Q: Which surface of the target does this nanobody cover? The target is the capsid protein from Circular genetic element sp., and both chains are numbered sequentially.

Target sequence: MTKGVSVTSSIITISGQTTELVPGTMEQEQVPLSLDILNREVLLIYAIDMNVQNPDALAGTNTFTEASLSSTSRTTLGRISDTNVMGFASKAIRAGGFVDGGVGFMEVSPETPTANSLDYIGIVSTNDFFVQVQGFQNVGVKQVDWRIWCARAKVTADIYAALVQGETLSA

Starting nanobody sequence: EVQLVESGGGQVETGGSLRLSCQASGSISDITKMAWFRQRPGKEREFVATINLLTDETTYGSSVKGRFTISRDNAKSTVYLQMNSLKPEDTAVYYCYAKSRRGQSWGQGTQVTVSS

Predicted complex (target, then binder):
């Protein structure tokens, strides 16, 4: 645990679904929180699970379903290299370029801390977080089912200021 | 569970206007987004417009942008689609859609017919 962070609740879960409206166009869902921002309350995220819907299996085509979870709003699907992204998942069916009847499968899931770690993997200082989903080359719209394990905490004023500054610059 | 009831469909001449309404009822407190889709004869259902109920941000399909306007009345959980400068290709069954964090719901649809 980072010095100056005091956990104020038990671990709870928040879950949901995020679904494209148009195949291949990123869709984002805002998830509101009820944080007491006047008292520097934040949400600590301990784990993220993201189950993306299988992409379509289309001969001659590479298809993907991808999702990200971020602390601030995004205009494009997130990658773990982006400062505000706390989770990423992907499934791919690669049927383009195979001439002998094989297909490639690829899956990326959010990493889970080791059993010996009680440290959080993300922190949200705003009253929301965001989930993005985007498919590529699918016929139909795609969905992600997601869940986070989280707890409320209070932070010192200097830590809170640093978090707000980071979110202002990273969005 | 969320129930959606569309109204305001009908027949109108090219260049005319209609306003569709969608009343949401049931477990409506978790709805974060509402939208209109349409299904033209012989075509797949297509996106028309959406409104984010948390932010009031709106987005439109390219074929209707500048002609259609989505809006809402928070007091009644009602979403509207104002359709102006209607064309025969706007003839379709229009469906209301609602998204909550945990699921989605569709209305039964209302017919819009634009005559030449």
């Amino acid at each position: 645990m980072t010095k100056g962070v005091s956990v104020t609740s038990s671990i709870i879960t928040i879950s949901g679904q995020t679904t494209e409206l148009v195949p291949g166009t990123m869709e984002q869902e805002q998830v509101p929180l009820s944080l007491d921002i006047l008292n520097r309350e934040v949400l600590l995220i301990y784990a993220i699970d993201m189950n993306v819907q299988n992409p379509d299996a289309l001969a001659g085509t590479n298809t993907f379903t991808e999702a990200s979870l971020s602390s601030t709003s995004r205009t494009t699907l997130g990658r773990i290299s982006d400062t505000n992204v706390m989770g990423f998942a992907s499934k791919a069916i690669r049927a383009g370029g195979f001439v002998d009847g094989g297909v490639g499968f690829m899956e990326v899931s959010p990493e889970t801390p080791t059993a010996n770690s009680l440290d959080y993997i993300g922190i949200v200082s705003t009253n929301d977080f965001f989930v993005q989903v985007q498919g590529f080359q699918n016929v139909g719209v795609k969905q992600v089912d997601w869940r986070i394990w989280c707890a409320r905490a209070k932070v010192t004023a200097d830590i809170y200021a640093a978090l707000v500054q980071g979110e202002t610059l990273s969005a | 569970e969320v129930q959606l009831v569309e109204s305001g469909g009908g027949q109108v001449e090219t260049g005319g206007s209609l306003r569709l309404s969608c009343q949401a009822s049931g477990s409506i407190s978790d709805i974060t987004k509402m939208a209109w889709f349409r299904q033209r004869p012989g075509k797949e259902r297509e996106f028309v417009a959406t409104i984010n109920l948390l932010t009031d941000e709106t987005t439109y399909g390219s074929s209707v942008k500048g002609r259609f306007t989505i809006s809402r009345d928070n007091a009644k959980s009602t979403v509207y689609l104002q359709m102006n400068s209607l064309k025969p290709e706007d003839t379709a069954v229009y469906y209301c859609y609602a998204k909550s964090r945990r699921g989605q719901s569709w209305g039964q649809g209302t017919q819009v017919t634009v005559s030449s």

A: It covers two stretches of target strand, Ile14 to Thr19 and Glu27 to Pro32, along with Trp146 and the loop residues Leu21 and Val22. The surface is mixed: Leu21 is greasy, Glu27 and Glu29 are acidic, and the strands offer backbone hydrogen bonds. In the starting model, the binder's Phe37, Phe47, Thr50 and Tyr97 gather around target Leu21, Leu54 rests on target Gln30 and Pro32, and Lys33 and Lys99 form salt bridges with target Glu27 and Glu29. Every effect on binding described here comes from a structure prediction model, not from a laboratory test.

Q: The first round puts valine in place of Tyr97, in CDR3. The tyrosine lies against target Leu21. What happens?

A: The replacement is predicted to be very harmful, so the reference keeps Tyr97. The model no longer settles on a way for the binder to dock. Valine is smaller and has no aromatic ring, which probably leaves Leu21 poorly covered.

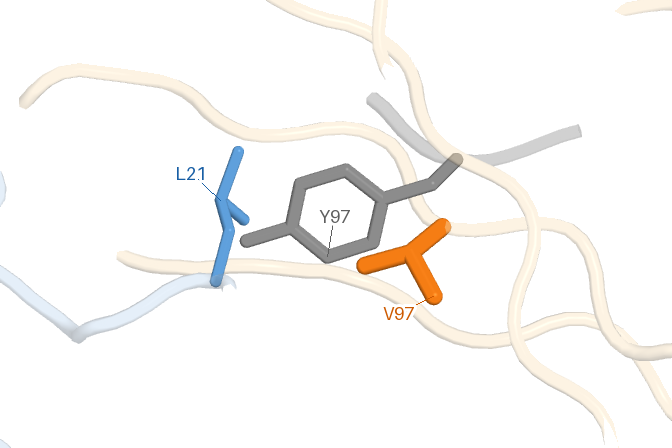
Valine in place of Tyr97 beside target Leu21, with the old side chain gray, the new one orange and the target blue. The close-ups each come from a single predicted structure, whose polar contacts are dashed; the text counts only contacts that most of the models share.

Q: The next round pairs histidine in place of Asn52, in CDR2, with threonine in place of Arg101, in CDR3. Asn52 only grazes target Gln30. Arg101 lies against target Ser15, Gly16 and Trp146, its side chain hydrogen-bonds to the backbone of Ser15, and its own backbone pairs with that of Gln17.

A: Together they are predicted to diminish binding severely, and neither is kept. No reliable docked position remains. Threonine is too short and uncharged to stand in for arginine, a likely part of the trouble, but the pair can't be separated here.

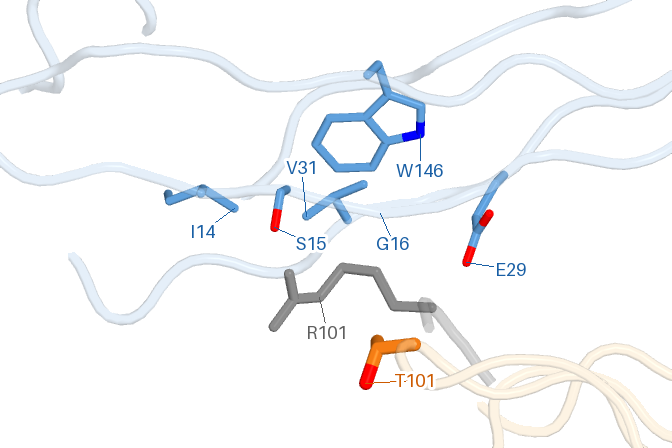
Threonine in place of Arg101, laid onto the earlier design's pose, with target Ile14, Ser15, Gly16, Glu29, Val31 and Trp146.

Q: Now tyrosine replaces both Ser100 and Arg102 in CDR3. Ser100 makes slight contact with target Gln17 and Glu29, and Arg102 with Gln17. Is there room for two rings?

A: The modelled interaction gets far weaker, and the reference is unchanged. The binder's placement becomes uncertain. Two bulky rings may crowd a tight stretch of loop, though the round can't say which matters more.

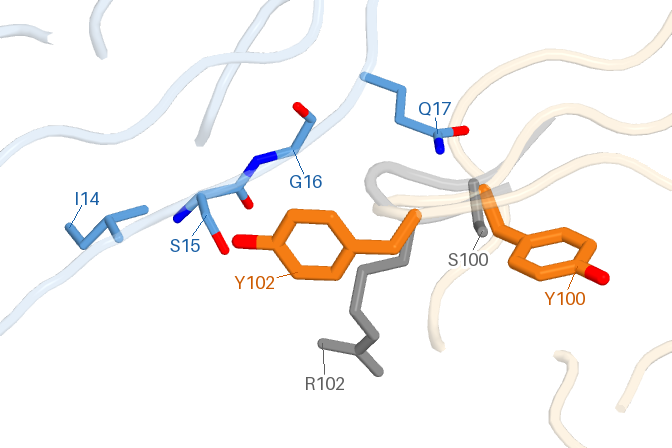
Tyrosine in place of Ser100 and Arg102, laid onto the earlier design's pose, with target Ile14, Ser15, Gly16 and Gln17.

Q: This round combines serine in place of Thr55, in CDR2, with proline in place of Gly103, in CDR3. Thr55 has a faint contact with target Gln30, and Gly103 one with Gln17.

A: The pair is predicted to be strongly harmful and is dropped, with no dependable pose left. Such light contacts don't explain so large a loss. Proline is far more rigid than glycine and may disturb the loop, but serine's share is unknown.

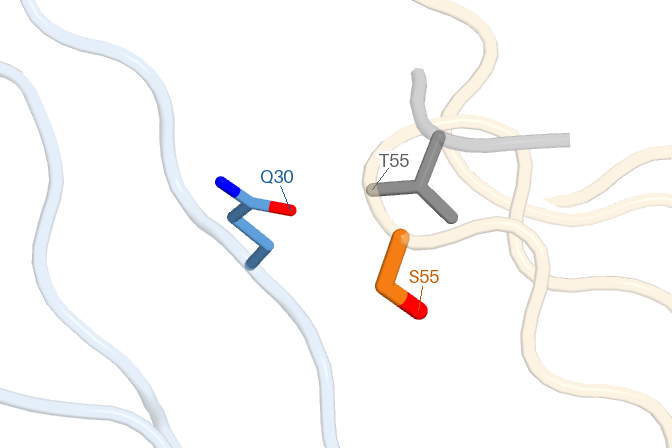
Serine in place of Thr55, near target Gln30.

Q: Next comes glutamine in place of Arg102, in CDR3, where the arginine does little more than brush target Gln17.

A: This one is predicted to boost binding, a plain gain, and Gln102 enters the reference. Its side chain now hydrogen-bonds to both the backbone and the side chain of target Ser15, while its backbone bonds to Gln17. Nearby, Arg101 also reaches target Val31. A neutral amide seems to suit this polar spot better than a full charge.

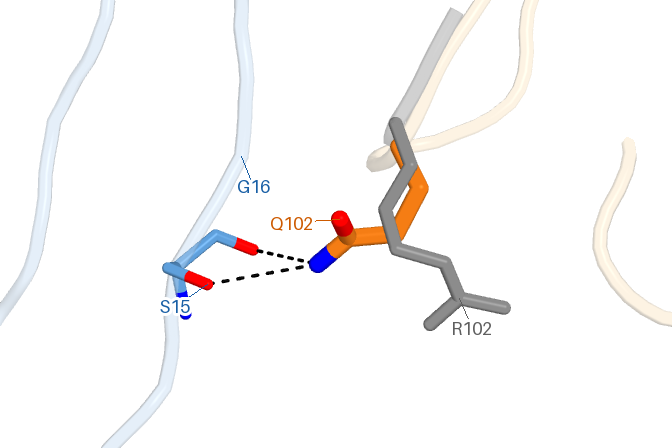
Glutamine in place of Arg102, with target Ser15 and Gly16.

Q: What about threonine in place of Ser100, in CDR3? The serine lightly meets target Gln17 and Glu29.

A: The replacement is predicted to be harmless, with binding about level, so the reference keeps Ser100. Threonine retains only the slight contact with Glu29. The two side chains are both small and carry a hydroxyl, which fits the lack of change.

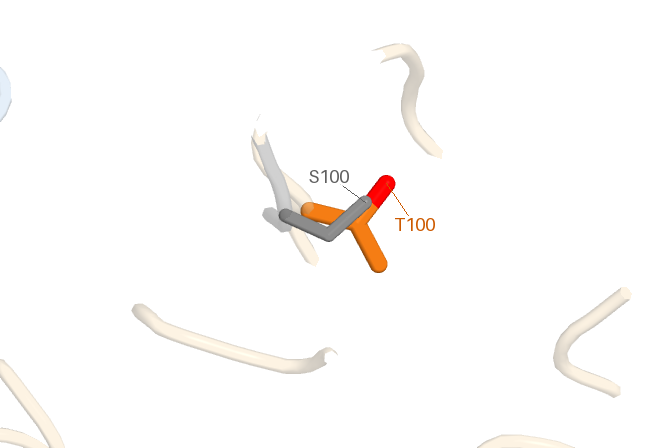
Threonine in place of Ser100, with no target residue close enough to be drawn.

Q: The following round tries aspartate in place of Asn52, in CDR2, again at the light contact with target Gln30.

A: Predicted binding drops sharply, and Asn52 stays. The model loses its confident docking. Aspartate is close to asparagine in size but negatively charged, and this face of the target already carries Glu27 and Glu29, so repulsion is a plausible cause.

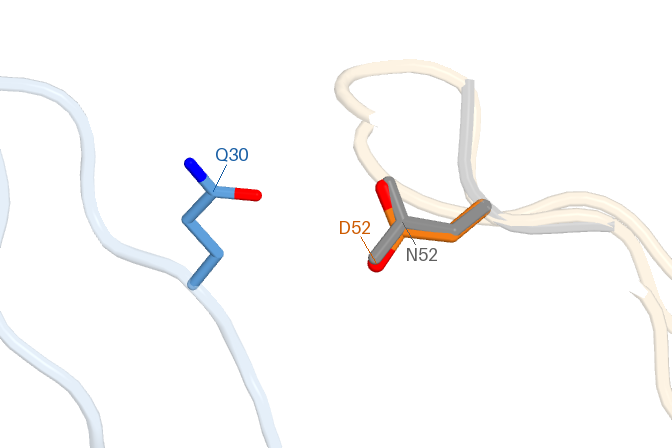
Aspartate in place of Asn52, laid onto the earlier design's pose, with target Gln30.

Q: Then histidine goes in place of Lys33, in CDR1. The lysine forms a salt bridge with target Glu27, and its side chain hydrogen-bonds to the backbone of Gln28.

A: The change is predicted to be badly harmful and isn't adopted; the complex has no trustworthy arrangement. Histidine is shorter and usually mostly uncharged, so it is probably a poor partner for Glu27.

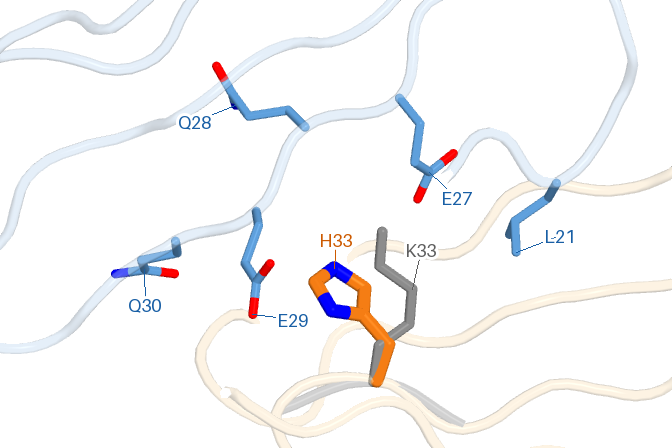
Histidine in place of Lys33, laid onto the earlier design's pose, with target Leu21, Glu27, Gln28, Glu29 and Gln30.

Q: One position earlier in CDR1, asparagine takes the place of Thr32, which sits at the fringe of target Glu29 and Gln30.

A: Here the modelled interaction gets stronger by a clear margin, and Asn32 joins Gln102 in the reference. Asn32 hydrogen-bonds to target Glu29, while Gln102 loses its bond to the Ser15 side chain. The longer, polar amide probably reaches the acidic residue better than threonine does.

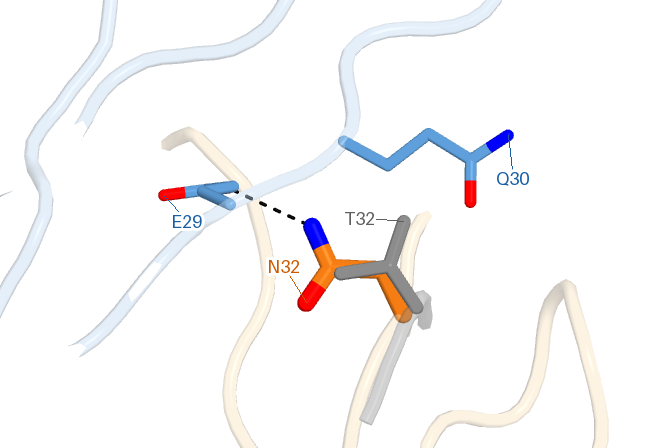
Asparagine in place of Thr32, with target Glu29 and Gln30.

Q: Proline now replaces Gln104, near the end of CDR3, where the glutamine has only marginal contact with target Thr19.

A: It is predicted to be very harmful, and Gln104 remains. The docked position can't be modelled with confidence. The lost contact is too small to account for this; proline's rigidity may upset the shape of the loop instead.

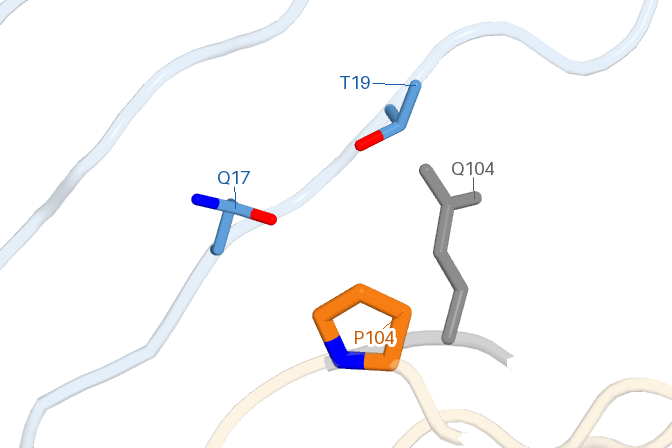
Proline in place of Gln104, with target Gln17 and Thr19.

Q: This round brings leucine in place of Asn52 together with serine in place of Arg101. Asn52 still just grazes target Gln30, while Arg101 keeps its Ser15 and Gln17 hydrogen bonds and lies against target Ser15, Gly16, Val31 and Trp146.

A: Predicted binding is greatly diminished, and the reference stands. The model finds no convincing pose. Serine gives up arginine's length and charge and leucine gives up asparagine's polarity; either could contribute.

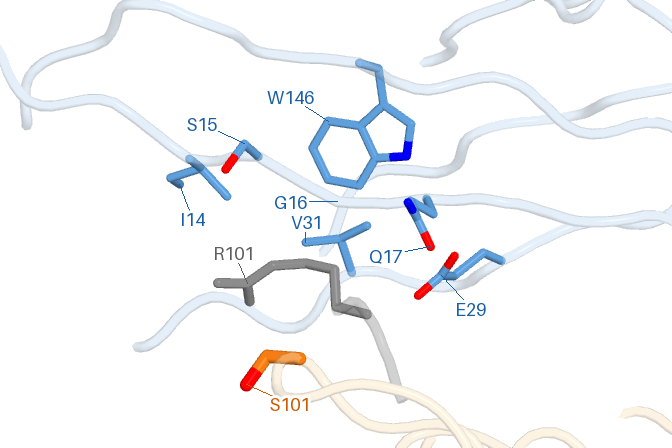
Serine in place of Arg101, with target Ile14, Ser15, Gly16, Gln17, Glu29, Val31 and Trp146.

Q: Next, arginine goes in place of Thr50, in CDR2, and aspartate in place of Tyr97, in CDR3. Both original residues lie against target Leu21.

A: The two together are predicted to be severely harmful, and both are discarded, with the docking no longer resolved. Placing charged groups beside a greasy leucine is a likely cause, although their effects aren't separated.

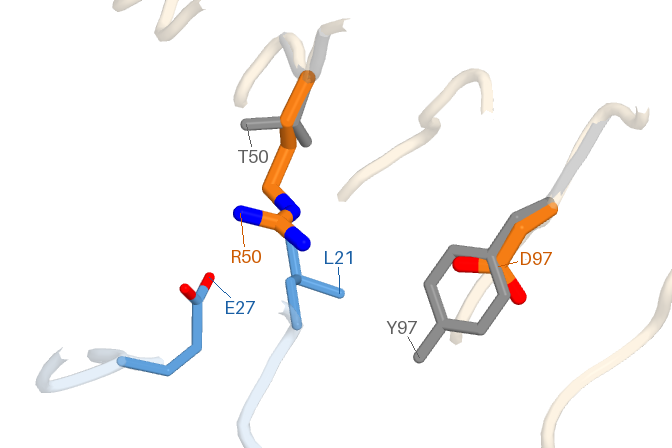
Arginine in place of Thr50 and aspartate in place of Tyr97, laid onto the earlier design's pose, with target Leu21 and Glu27.

Q: What does leucine in place of Asn52 do by itself, at that same slight contact with target Gln30?

A: Alone, it still makes the modelled interaction far weaker, so Asn52 is retained. The placement is again unreliable. Leucine can't hydrogen-bond through its side chain, a poor match for polar Gln30. This also shows that the earlier pairing with serine at 101 would be in trouble from leucine alone.

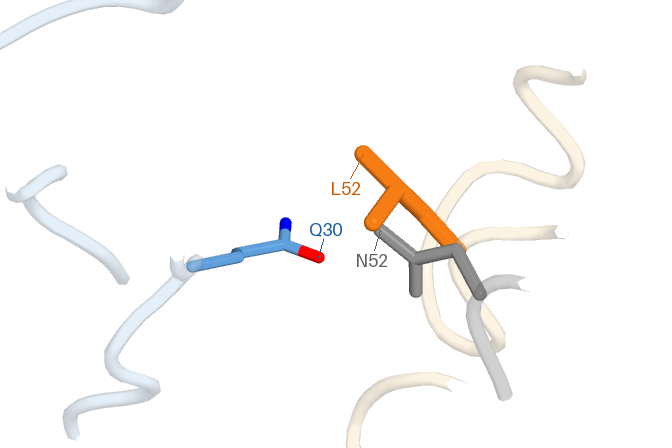
Leucine in place of Asn52, with target Gln30.

Q: And phenylalanine in place of Tyr97, against target Leu21? It keeps the aromatic ring and removes only the hydroxyl.

A: Even this is predicted to be strongly harmful, and the reference keeps its tyrosine. No confident docking survives. The ring alone is evidently not enough for the model, but the listed contact with Leu21 doesn't show why the hydroxyl matters.

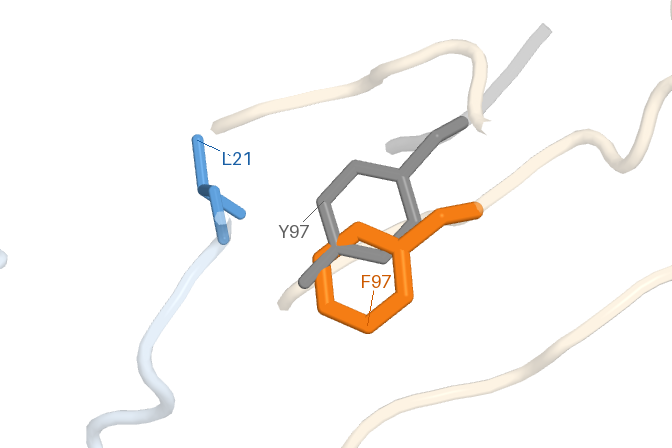
Phenylalanine in place of Tyr97, with target Leu21.

Q: Lysine then replaces Arg101, preserving the positive charge. The arginine's contacts are still target Ser15, Gly16, Val31 and Trp146, plus the hydrogen bonds with Ser15 and Gln17.

A: Binding is predicted to fall steeply, and Arg101 stays. The model can't place the complex securely. Charge by itself seems insufficient; arginine's larger, flat head group probably serves this mixed patch better.

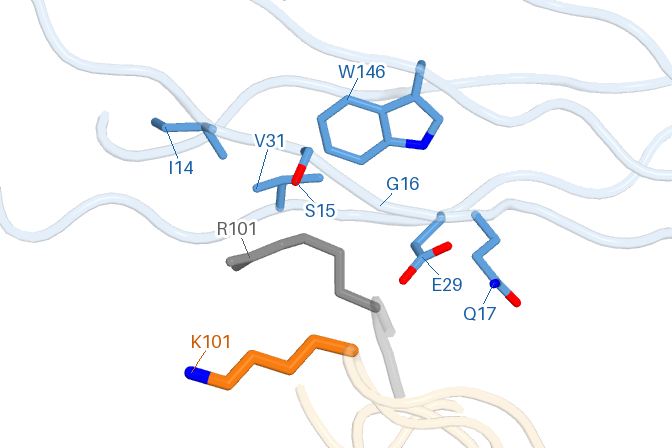
Lysine in place of Arg101, laid onto the earlier design's pose, with target Ile14, Ser15, Gly16, Gln17, Glu29, Val31 and Trp146.

Q: Two CDR2 replacements come together here: threonine in place of Asn52, which skims target Gln30, and proline in place of Leu54, which rests on target Gln30 and Pro32.

A: They are predicted to be very harmful as a pair, and neither is carried forward. Neither new residue holds a steady contact with the target. Proline offers less greasy surface than leucine and is stiffer, a possible reason, but threonine may share the blame.

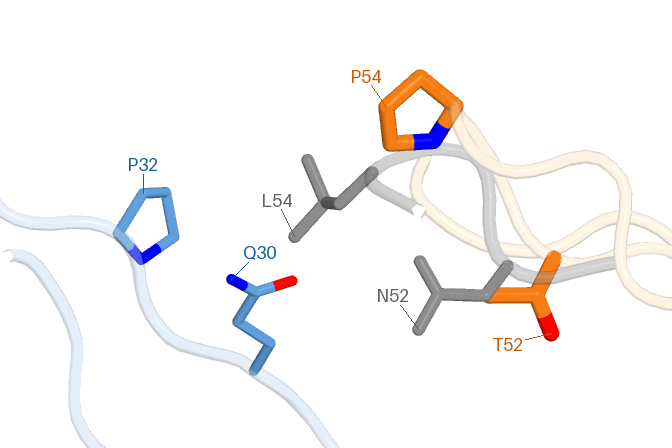
Proline in place of Leu54 and threonine in place of Asn52, with target Gln30 and Pro32.

Q: Another pair follows: asparagine in place of Thr55, in CDR2, and threonine in place of Ser100, in CDR3. Thr55 lightly touches target Gln30; Ser100 does the same with Gln17 and Glu29.

A: The pair is predicted to be helpful, a plain improvement, and both enter the reference. Asn55 and Thr100 themselves make only slight contacts, with Gln30 and Glu29. The gains are nearby: Asn52 now hydrogen-bonds to target Gln30 and Gln102 to the Ser15 side chain, while Arg101 leaves Val31. Threonine at 100 was neutral alone in an earlier reference, which hints at Asn55, but doesn't prove it.

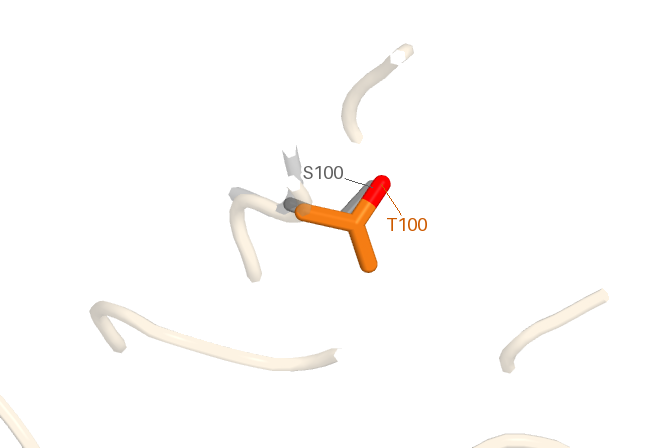
Threonine in place of Ser100, with no target residue close enough to be drawn.

Q: Which design is best overall?

A: The one from this round, with Asn32, Asn55, Thr100 and Gln102. It is predicted to bind far better than the start, and its modelled interface is confident.

Final nanobody sequence: EVQLVESGGGQVETGGSLRLSCQASGSISDINKMAWFRQRPGKEREFVATINLLNDETTYGSSVKGRFTISRDNAKSTVYLQMNSLKPEDTAVYYCYAKTRQGQSWGQGTQVTVSS

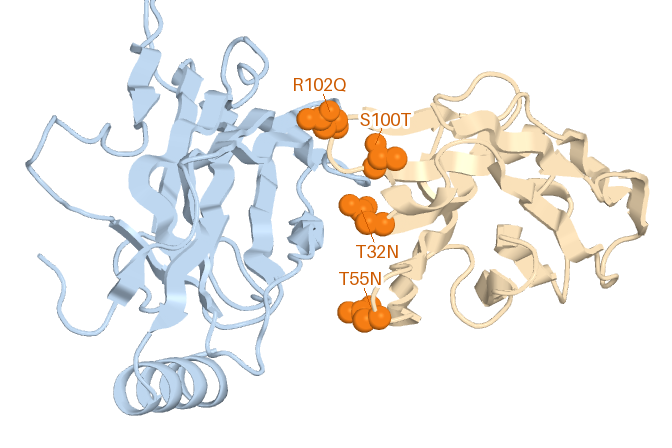
The whole final complex, with the target pale blue, the binder pale orange and the side chains that differ from the start shown as orange spheres.

Q: So what does this target want from a binder?

A: The predictions favor a greasy cluster over target Leu21, with tyrosine at 97: valine and phenylalanine both fail there alone, and aspartate fails alongside arginine at 50. Phe37, Phe47 and Thr50 complete the cluster, though the two phenylalanines are never tested. Position 33 favors lysine opposite Glu27, with histidine a poor substitute. Lys99, facing Glu29, is untested.

Position 101 favors arginine; lysine fails alone, and the shorter threonine and serine fail only in pairs. Small polar amides suit the edges: asparagine at 32 for Glu29, glutamine at 102 for Ser15, and asparagine at 52 for Gln30, where aspartate and leucine each fail alone. Asparagine at 55 looks promising, with its credit shared with threonine at 100.

The predictions also advise against proline at 104, and more tentatively at 54 and 103, where it is tried only in pairs. Light contact doesn't make a position free to change: Asn52 and Gln104 barely meet the target when they are replaced, yet the predicted losses are large.